The starting design is an antibody Fv set against a mostly helical face of a GIY-YIG domain-containing protein from the Parcubacteria group. All structures and binding effects here are computed predictions, and they may be mistaken.

Target: MTKYFVYVLCNFERFYVGFTTNINRRLKEHGKAKLSHRNKNFSPVLIEIFFNKTDAKRRENYLKSFKGRATLKAMLRETLKEKEPS

Starting design: VH: EVQLVESGGGLVQPGGSLRLSCAASGFTISNYFIHWVRQAPGKGLEWVAYILLYVNEIYYADSVKGRFTISADTSKNTAYLQMNSLRAEDTAVYYCARDNPPLKPGQPRETYWGQGTLVTVSS VL: DIQMTQSPSSLSASVGDRVTITCRASQSIGNQLAWYQQKPGKAPKLLIYSADILASGVPSRFSGSRSGTDFTLTISSLQPEDFATYYCQQEYKRPLTFGQGTKVEIK

Structure prediction before any mutation:
């Protein structure tokens, strides 16, 4: 059964939303890119698993929208408090 | 029953100020996107701003940024649009509208609009 | 900002006609496109969201479709109550831009 992953990385200010069928490899790739891109400290905060590709792609598209940003902020309130600079 | 009622429109001189109200009933405004959308006479729709208090999200169109401020008072269940430094091109019917809450994205989309309030900016 | 180019700006049609209105986004917006109907002196009414999902209470003669950045609203058999102005709006990126509108008039 093929698993389809919609994943979210964030730092203090921004979300990154991605789609993959191999979550472990993809997270390793983001770890390496973070070091070489001098990007902010993005880390994984949400992984959703789907068993239908169309459902996963629909979710990815939604989470990339302005409403999806608000959904993520509402779902991850405690996680985002932890990432706030002191 | 969900209702939105705009008020506070009227005639104002260029450079003046006006505060619009969007009184909500049948739901708690802090849990929903509240938008302001305007329509100049005989023209199309223009999105102005939104607020979502639950996650402290506020955003403005470039045409009003710095002059307009959206806010809400949960004790009165009312959203506001403070309009400063008004210009002739701000003349429009102003609508407020509710969209679905962020935590229930899988429910059918239900939008509710007020009937609008007219703002006229003229000498 | 994402520009929404709507065509035609107006059209004349008879009851029973099939009507097609198009909207093109200046950049990719996925499926984050809504269609609104507005009658004179009234607030807009949501018809279609997410490009092709019918809003609650909207008759099935209305439908939406997407091909890349081109979006289409179709009324399969125009009814007397469908004479109105129609707007598309992208809801992907702030600011949430509308098309300029399409007025559907009785022939």
């Amino acid at each position: 059964m093929t698993k389809y992953f919609v994943y979210v990385l964030c730092n203090f200010e921004r979300f990154y939303v991605g789609f993959t069928t191999n979550i472990n490899r993809r997270l390793k790739e983001h770890g390496k890119a973070k070091l070489s891109h001098r990007n902010k400290n993005f880390s994984p905060v949400l992984i959703e698993i789907f068993f239908n590709k169309t459902d996963a792609k629909r979710r990815e598209n939604y989470l990339k929208s302005f409403k999806g940003r608000a959904t993520l902020k509402a779902m991850l309130r405690e996680t985002l408090k932890e990432k706030e600079p002191s | 029953e969900v209702q939105l009622v705009e008020s506070g429109g009227g005639l104002v001189q260029p450079g003046g100020s006006l505060r619009l109200s969007c009184a909500a009933s049948g739901f708690t405004i802090s849990n929903y996107f509240i938008h302001w959308v305007r329509q100049a006479p005989g023209k199309g729709l223009e999105w102005v701003a939104y607020i979502l208090l639950y996650v402290n999200e506020i955003y403005y169109a470039d045409s009003v940024k710095g002059r307009f401020t959206i806010s809400a008072d949960t004790s009165k269940n009312t959203a506001y649009l403070q309009m400063n430094s008004l210009r002739a091109e701000d003349t429009a019917v102003y609508y407020c509208a509710r969209d679905n809450p962020p935590l229930k994205p899988g429910q059918p989309r239900e939008t509710y609009w007020g009937q609008g309030t007219l703002v006229t900016v003229s000498s | 900002d994402i520009q929404m180019t709507q065509s035609p700006s107006s059209l004349s049609a008879s009851v029973g006609d099939r009507v097609t209105i198009t909207c093109r986004a200046s950049q990719s917006i996925g499926n984050q496109l809504a269609w609104y109907q507005q009658k004179p002196g009234k607030a807009p009414k949501l018809l279609i969201y997410s490009a092709d999902i019918l809003a609650s209470g909207v008759p099935s003669r209305f439908s939406g479709s997407r091909s890349g950045t081109d979006f289409t609203l179709t009324i399969s058999s125009l009814q007397p109550e469908d004479f109105a102005t129609y707007y598309c709006q992208q809801e992907y990126k702030r600011p949430l831009t509308f098309g300029q509108g399409t007025k559907v008039e009785i022939k």

Numbering runs sequentially along each chain. HC and LC mark the antibody's heavy and light chains, and residues without either label belong to the target.

Target Phe66 sits among HC Phe33, His35 and Tyr50 and LC Arg94 and Leu96. HC Asp99 forms a salt bridge with Lys67, and HC Glu57 with Arg69 and Lys73. HC CDR3 lies across Ala70, Thr71 and Ala74, while the light chain reaches Asn61, Lys64 and Ser65. Each candidate is built on the best design so far, the incumbent, and compared with it.

Problem: What happens on changing HC Pro102 to Trp and LC Tyr92 to Pro?

Solution: The candidate ranks far worse and cannot be placed reliably on the target. HC Pro102 had touched Ala70 and Thr71, and LC Tyr92 had made a backbone hydrogen bond with Phe66. Tryptophan may crowd the helix, or proline may distort the light-chain loop.

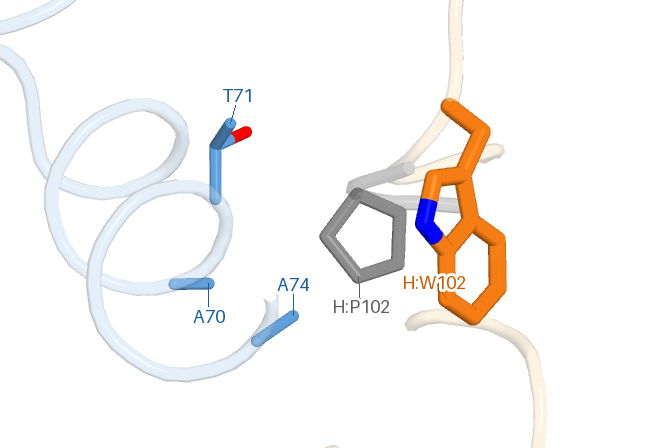
HC Pro102 to Trp, overlaid on the incumbent's pose near Ala70, Thr71 and Ala74, with the old side chain gray, the new one orange and target residues blue. Only one of the repeated predictions is pictured each time, with dashes for its possible hydrogen bonds; the text goes by what most predictions agree on, which may be fewer bonds.

Problem: What about HC Pro102 to Ile with HC Leu103 to Gly?

Solution: The ranking hardly moves, and the incumbent stays. Isoleucine keeps the Ala70 contact but not the backbone hydrogen bond to Thr71, and glycine gives up Ala74. Two light-chain hydrogen bonds to Asn61 also vanish, so these contacts seem dispensable here.

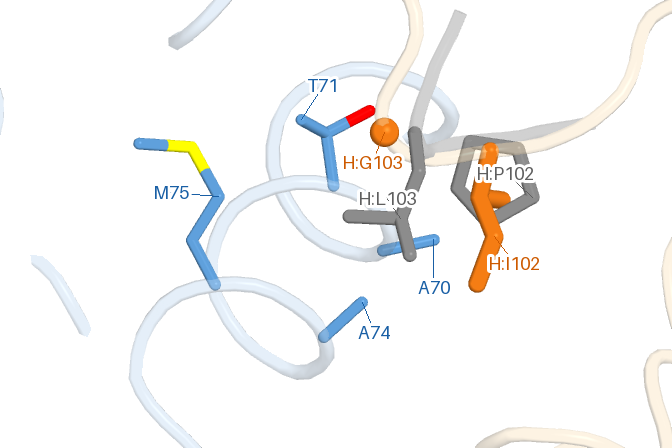
HC Pro102 to Ile and HC Leu103 to Gly, with Ala70, Thr71, Ala74 and Met75.

Problem: How does HC Pro101 to Leu fare?

Solution: It is predicted to strengthen binding and becomes the incumbent. The CDR3 proline had no lasting contact, whereas leucine rests against Ala70 and Thr71. HC Pro102 trades Ala70 for Tyr62, and HC Leu103 leaves Ala74. The small target side chains probably leave room for a longer nonpolar partner.

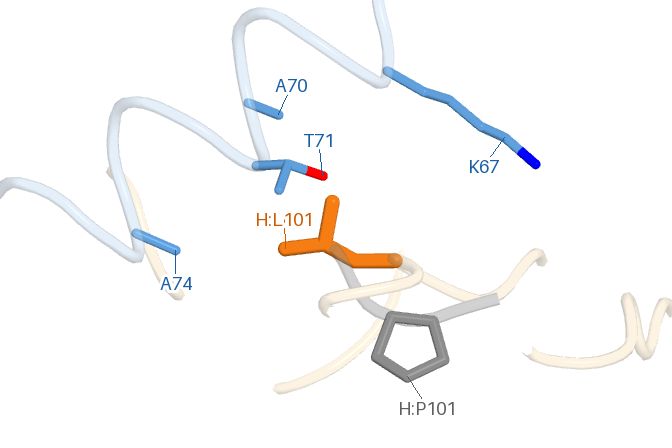
HC Pro101 to Leu, with Lys67, Ala70, Thr71 and Ala74.

Problem: What follows from HC Asp99 to Ala and LC Leu96 to Phe?

Solution: The ranking drops sharply, and no dependable pose emerges. Alanine cannot keep the salt bridge to Lys67, and phenylalanine adds bulk where leucine already met Phe66. Either could be responsible.

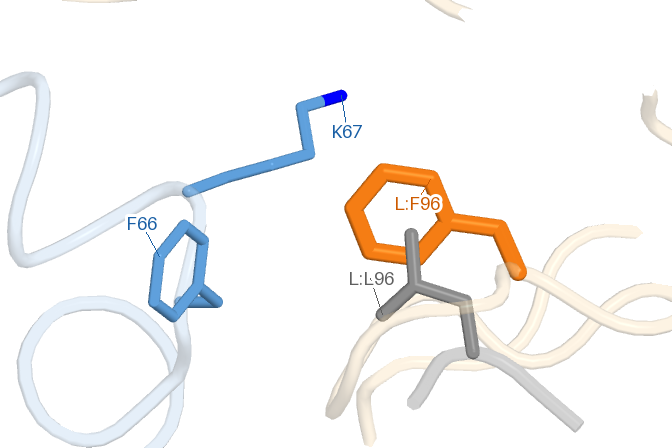
LC Leu96 to Phe, with Phe66 and Lys67.

Problem: What do HC Pro105 to Gln and LC Glu91 to Tyr do?

Solution: They are predicted to destabilize the complex greatly, leaving its arrangement uncertain. The proline had leaned on Arg59, and the glutamate only grazed Ser65 and Phe66. Lost CDR3 rigidity or crowding near Phe66 might explain it.

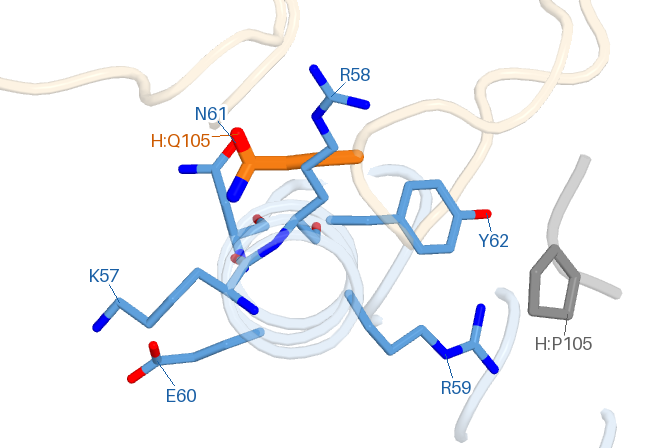
HC Pro105 to Gln, overlaid on the incumbent's pose beside the target stretch from Lys57 to Tyr62.

Problem: What is the effect of HC Phe33 to Met with HC Asp99 to Gly?

Solution: This candidate ranks much worse. Methionine still touches Phe66 and Lys67, as the CDR1 ring did, but glycine loses the Lys67 salt bridge. New HC Leu103 contacts with Arg59 and Met75 do not compensate. The missing partner for Lys67 is a plausible cause, though methionine may also fit less well.

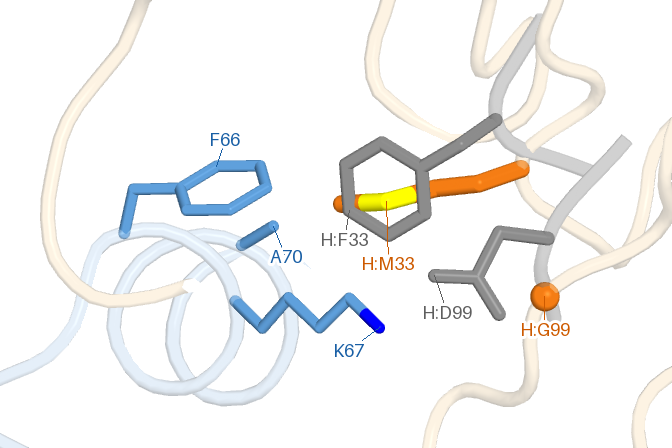
HC Phe33 to Met and HC Asp99 to Gly, with Phe66, Lys67 and Ala70.

Problem: Where do HC Tyr50 to Glu and LC Gln32 to Val lead?

Solution: Predicted binding weakens greatly, even though LC Glu91 gains a salt bridge to Lys67. Glutamate still meets Phe66, but puts a charge against a nonpolar ring, which is probably costly. Valine touches Asn61 and Ser65 without glutamine's hydrogen bond to Asn61, and HC Pro102 loses its bond to Thr71.

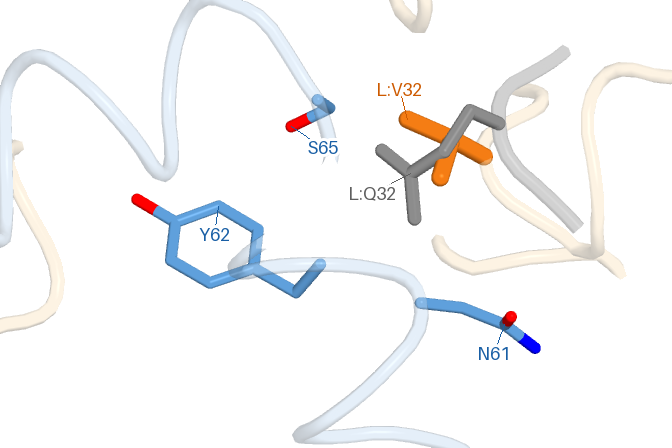
LC Gln32 to Val, with Asn61, Tyr62 and Ser65.

Problem: What if HC Tyr59 goes to Phe and HC Leu101 to Phe?

Solution: The candidate ranks about level, so leucine and tyrosine stay. Neither ring at HC position 59 holds a contact, and HC Phe101 covers Ala70 and Thr71 just as leucine does. That patch seems to accept either large nonpolar side chain.

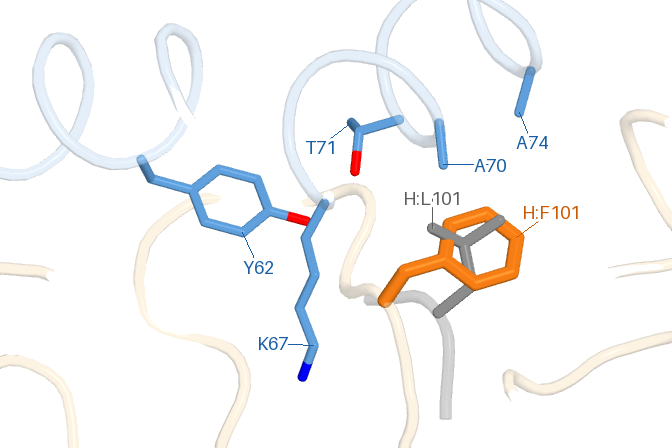
HC Leu101 to Phe, with Tyr62, Lys67, Ala70, Thr71 and Ala74.

Problem: How does the complex respond to HC Asn100 to Ser?

Solution: Predicted binding is essentially unchanged, and the change is not kept. Asparagine only brushed Lys67, while serine makes a backbone hydrogen bond to it. Such a bond need not depend on the side chain, which may be why it brings no advantage.

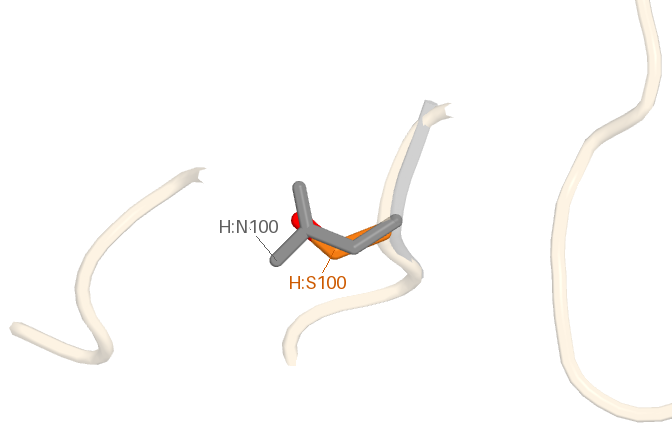
HC Asn100 to Ser, with no target residue near enough to be drawn.

Problem: What comes of HC Asp99 to Ile with LC Tyr92 to Ser?

Solution: A large destabilization is predicted, with no trustworthy pose. Isoleucine offers Lys67 no polar partner. Serine could in principle keep the backbone bond with Phe66, but lacks the ring that lay along Lys64 and Ser65. The two effects cannot be separated.

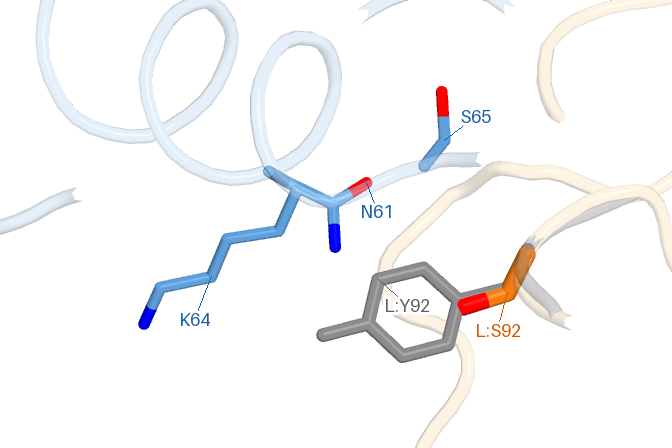
LC Tyr92 to Ser, overlaid on the incumbent's pose near Asn61, Lys64 and Ser65.

Problem: How do HC Tyr54 to Arg and HC Asp99 to His compare with the incumbent?

Solution: They rank about the same and are not adopted. In CDR2, arginine keeps tyrosine's contact with Ala74 and adds a backbone hydrogen bond to Arg77. Histidine replaces the Lys67 salt bridge with a hydrogen bond. Set beside alanine, glycine and isoleucine, this suggests that Lys67 needs a polar partner, though not necessarily a charged one.

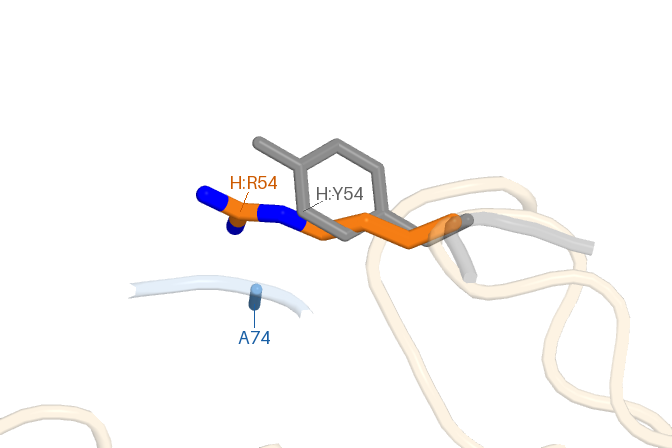
HC Tyr54 to Arg, with Ala74.

Problem: What results from HC Tyr54 to Asp and HC Arg109 to Tyr?

Solution: The pair is predicted to stabilize the complex, and both changes enter the incumbent. Aspartate leaves Ala74 for a salt bridge and a backbone hydrogen bond with Arg77. Tyrosine removes a positive charge from beside Lys67 and lies against that residue and Tyr62. Both plausibly suit this basic surface, and the gain comes despite losing the light-chain hydrogen bonds to Asn61.

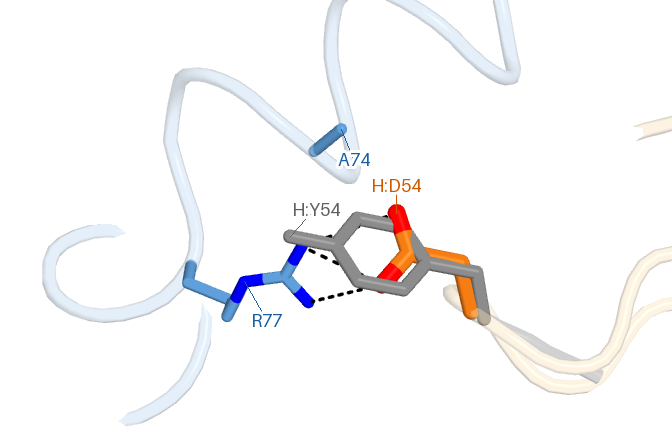
HC Tyr54 to Asp, with Ala74 and Arg77.

Problem: What happens with HC Phe33 to Ala and HC Pro105 to Trp?

Solution: The candidate falls far down the ranking, and its placement is unresolved. Alanine removes a ring that spanned Phe66, Lys67 and Ala70, probably leaving a gap. Tryptophan may also be too large where proline met Phe50 and Arg59.

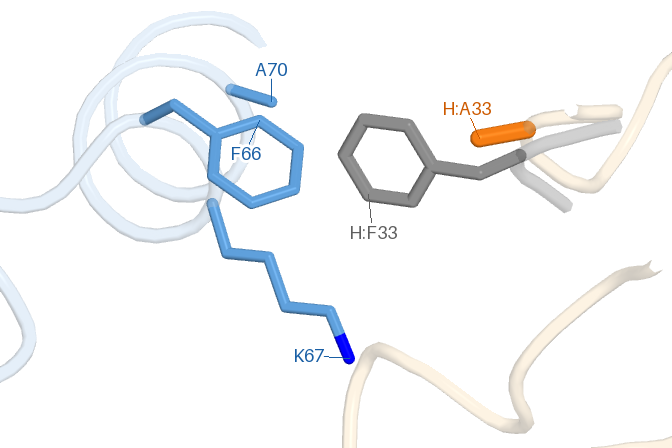
HC Phe33 to Ala, overlaid on the incumbent's pose near Phe66, Lys67 and Ala70.

Problem: What about HC His35 to Phe with HC Pro105 to Leu?

Solution: This candidate ranks worse. Phenylalanine keeps histidine's Phe66 contact and adds Lys67, while leucine keeps Phe50 but loses Arg59. The incumbent's backbone hydrogen bonds from HC Asn100 to Lys67 and HC Pro102 to Tyr62 disappear, hinting that HC Pro105 helps hold the loop's shape.

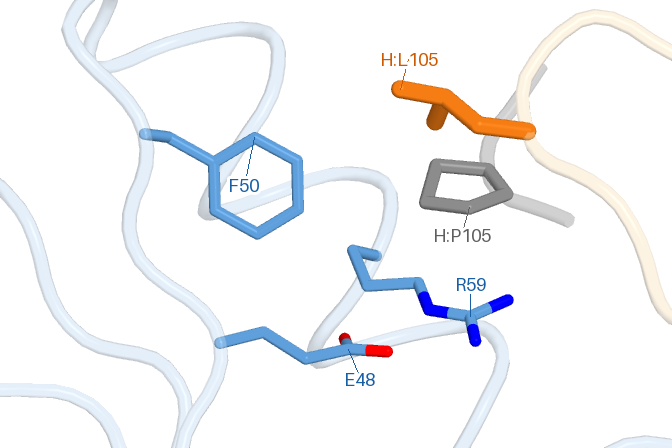
HC Pro105 to Leu, with Glu48, Phe50 and Arg59.

Problem: What do LC Gly30 to Leu and LC Arg94 to Ile do?

Solution: They are predicted to strengthen binding, and both are kept. Glycine scarcely reached Asn61, whereas leucine lies against Asn61 and Lys64. Isoleucine removes a positive charge near Arg69 and sits against Phe66. Added nonpolar contact and reduced repulsion may both contribute.

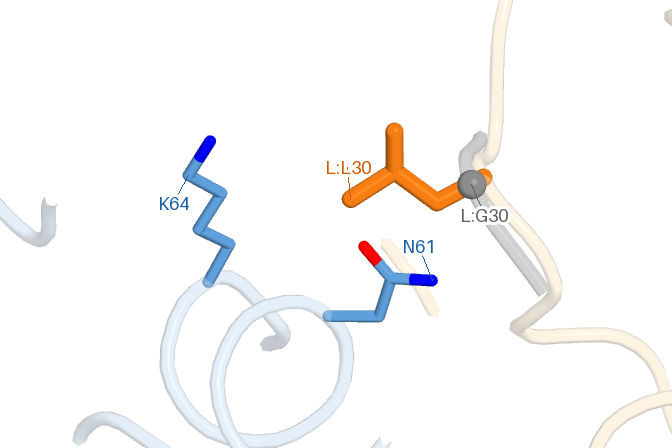
LC Gly30 to Leu, with Asn61 and Lys64.

The best design overall carries HC Tyr54 to Asp, HC Pro101 to Leu, HC Arg109 to Tyr, LC Gly30 to Leu and LC Arg94 to Ile. It ranks far better than the start, and its interface is predicted with confidence.

Final design: VH: EVQLVESGGGLVQPGGSLRLSCAASGFTISNYFIHWVRQAPGKGLEWVAYILLDVNEIYYADSVKGRFTISADTSKNTAYLQMNSLRAEDTAVYYCARDNLPLKPGQPYETYWGQGTLVTVSS VL: DIQMTQSPSSLSASVGDRVTITCRASQSILNQLAWYQQKPGKAPKLLIYSADILASGVPSRFSGSRSGTDFTLTISSLQPEDFATYYCQQEYKIPLTFGQGTKVEIK

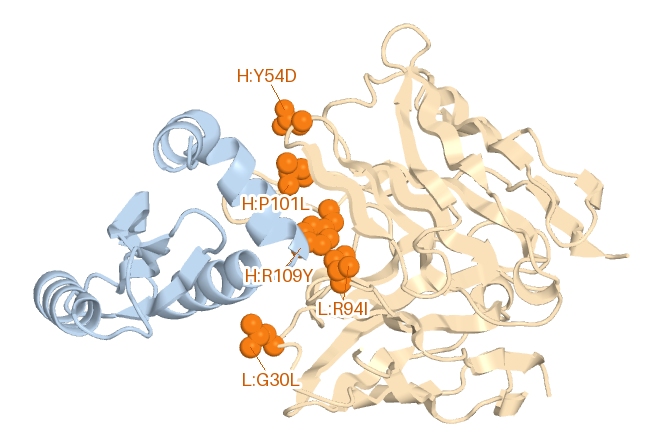
The whole final complex, with the target pale blue, the binder pale orange and the side chains that differ from the start as orange spheres.

The predictions favor a mostly aromatic and nonpolar pocket around Phe66, built from HC Phe33, His35 and Tyr50 and LC Ile94 and Leu96, with LC Tyr92 alongside. They favor acidic or polar partners for the target's positive charges: HC Asp99 for Lys67, HC Glu57 for Arg69 and Lys73, and HC Asp54 for Arg77. Large uncharged side chains suit the surrounding patches, with HC Leu101 over Ala70 and Thr71, HC Tyr109 against Tyr62 and Lys67, and LC Leu30 beside Asn61 and Lys64. Hydrogen bonds to Asn61 appear optional.

The predictions argue against arginine near Lys67 or Arg69, a nonpolar residue or glycine at HC position 99, glutamate at HC position 50, and replacing HC Phe33, HC Pro105 or LC Tyr92. These warnings are tentative, because each rests on changes made in pairs.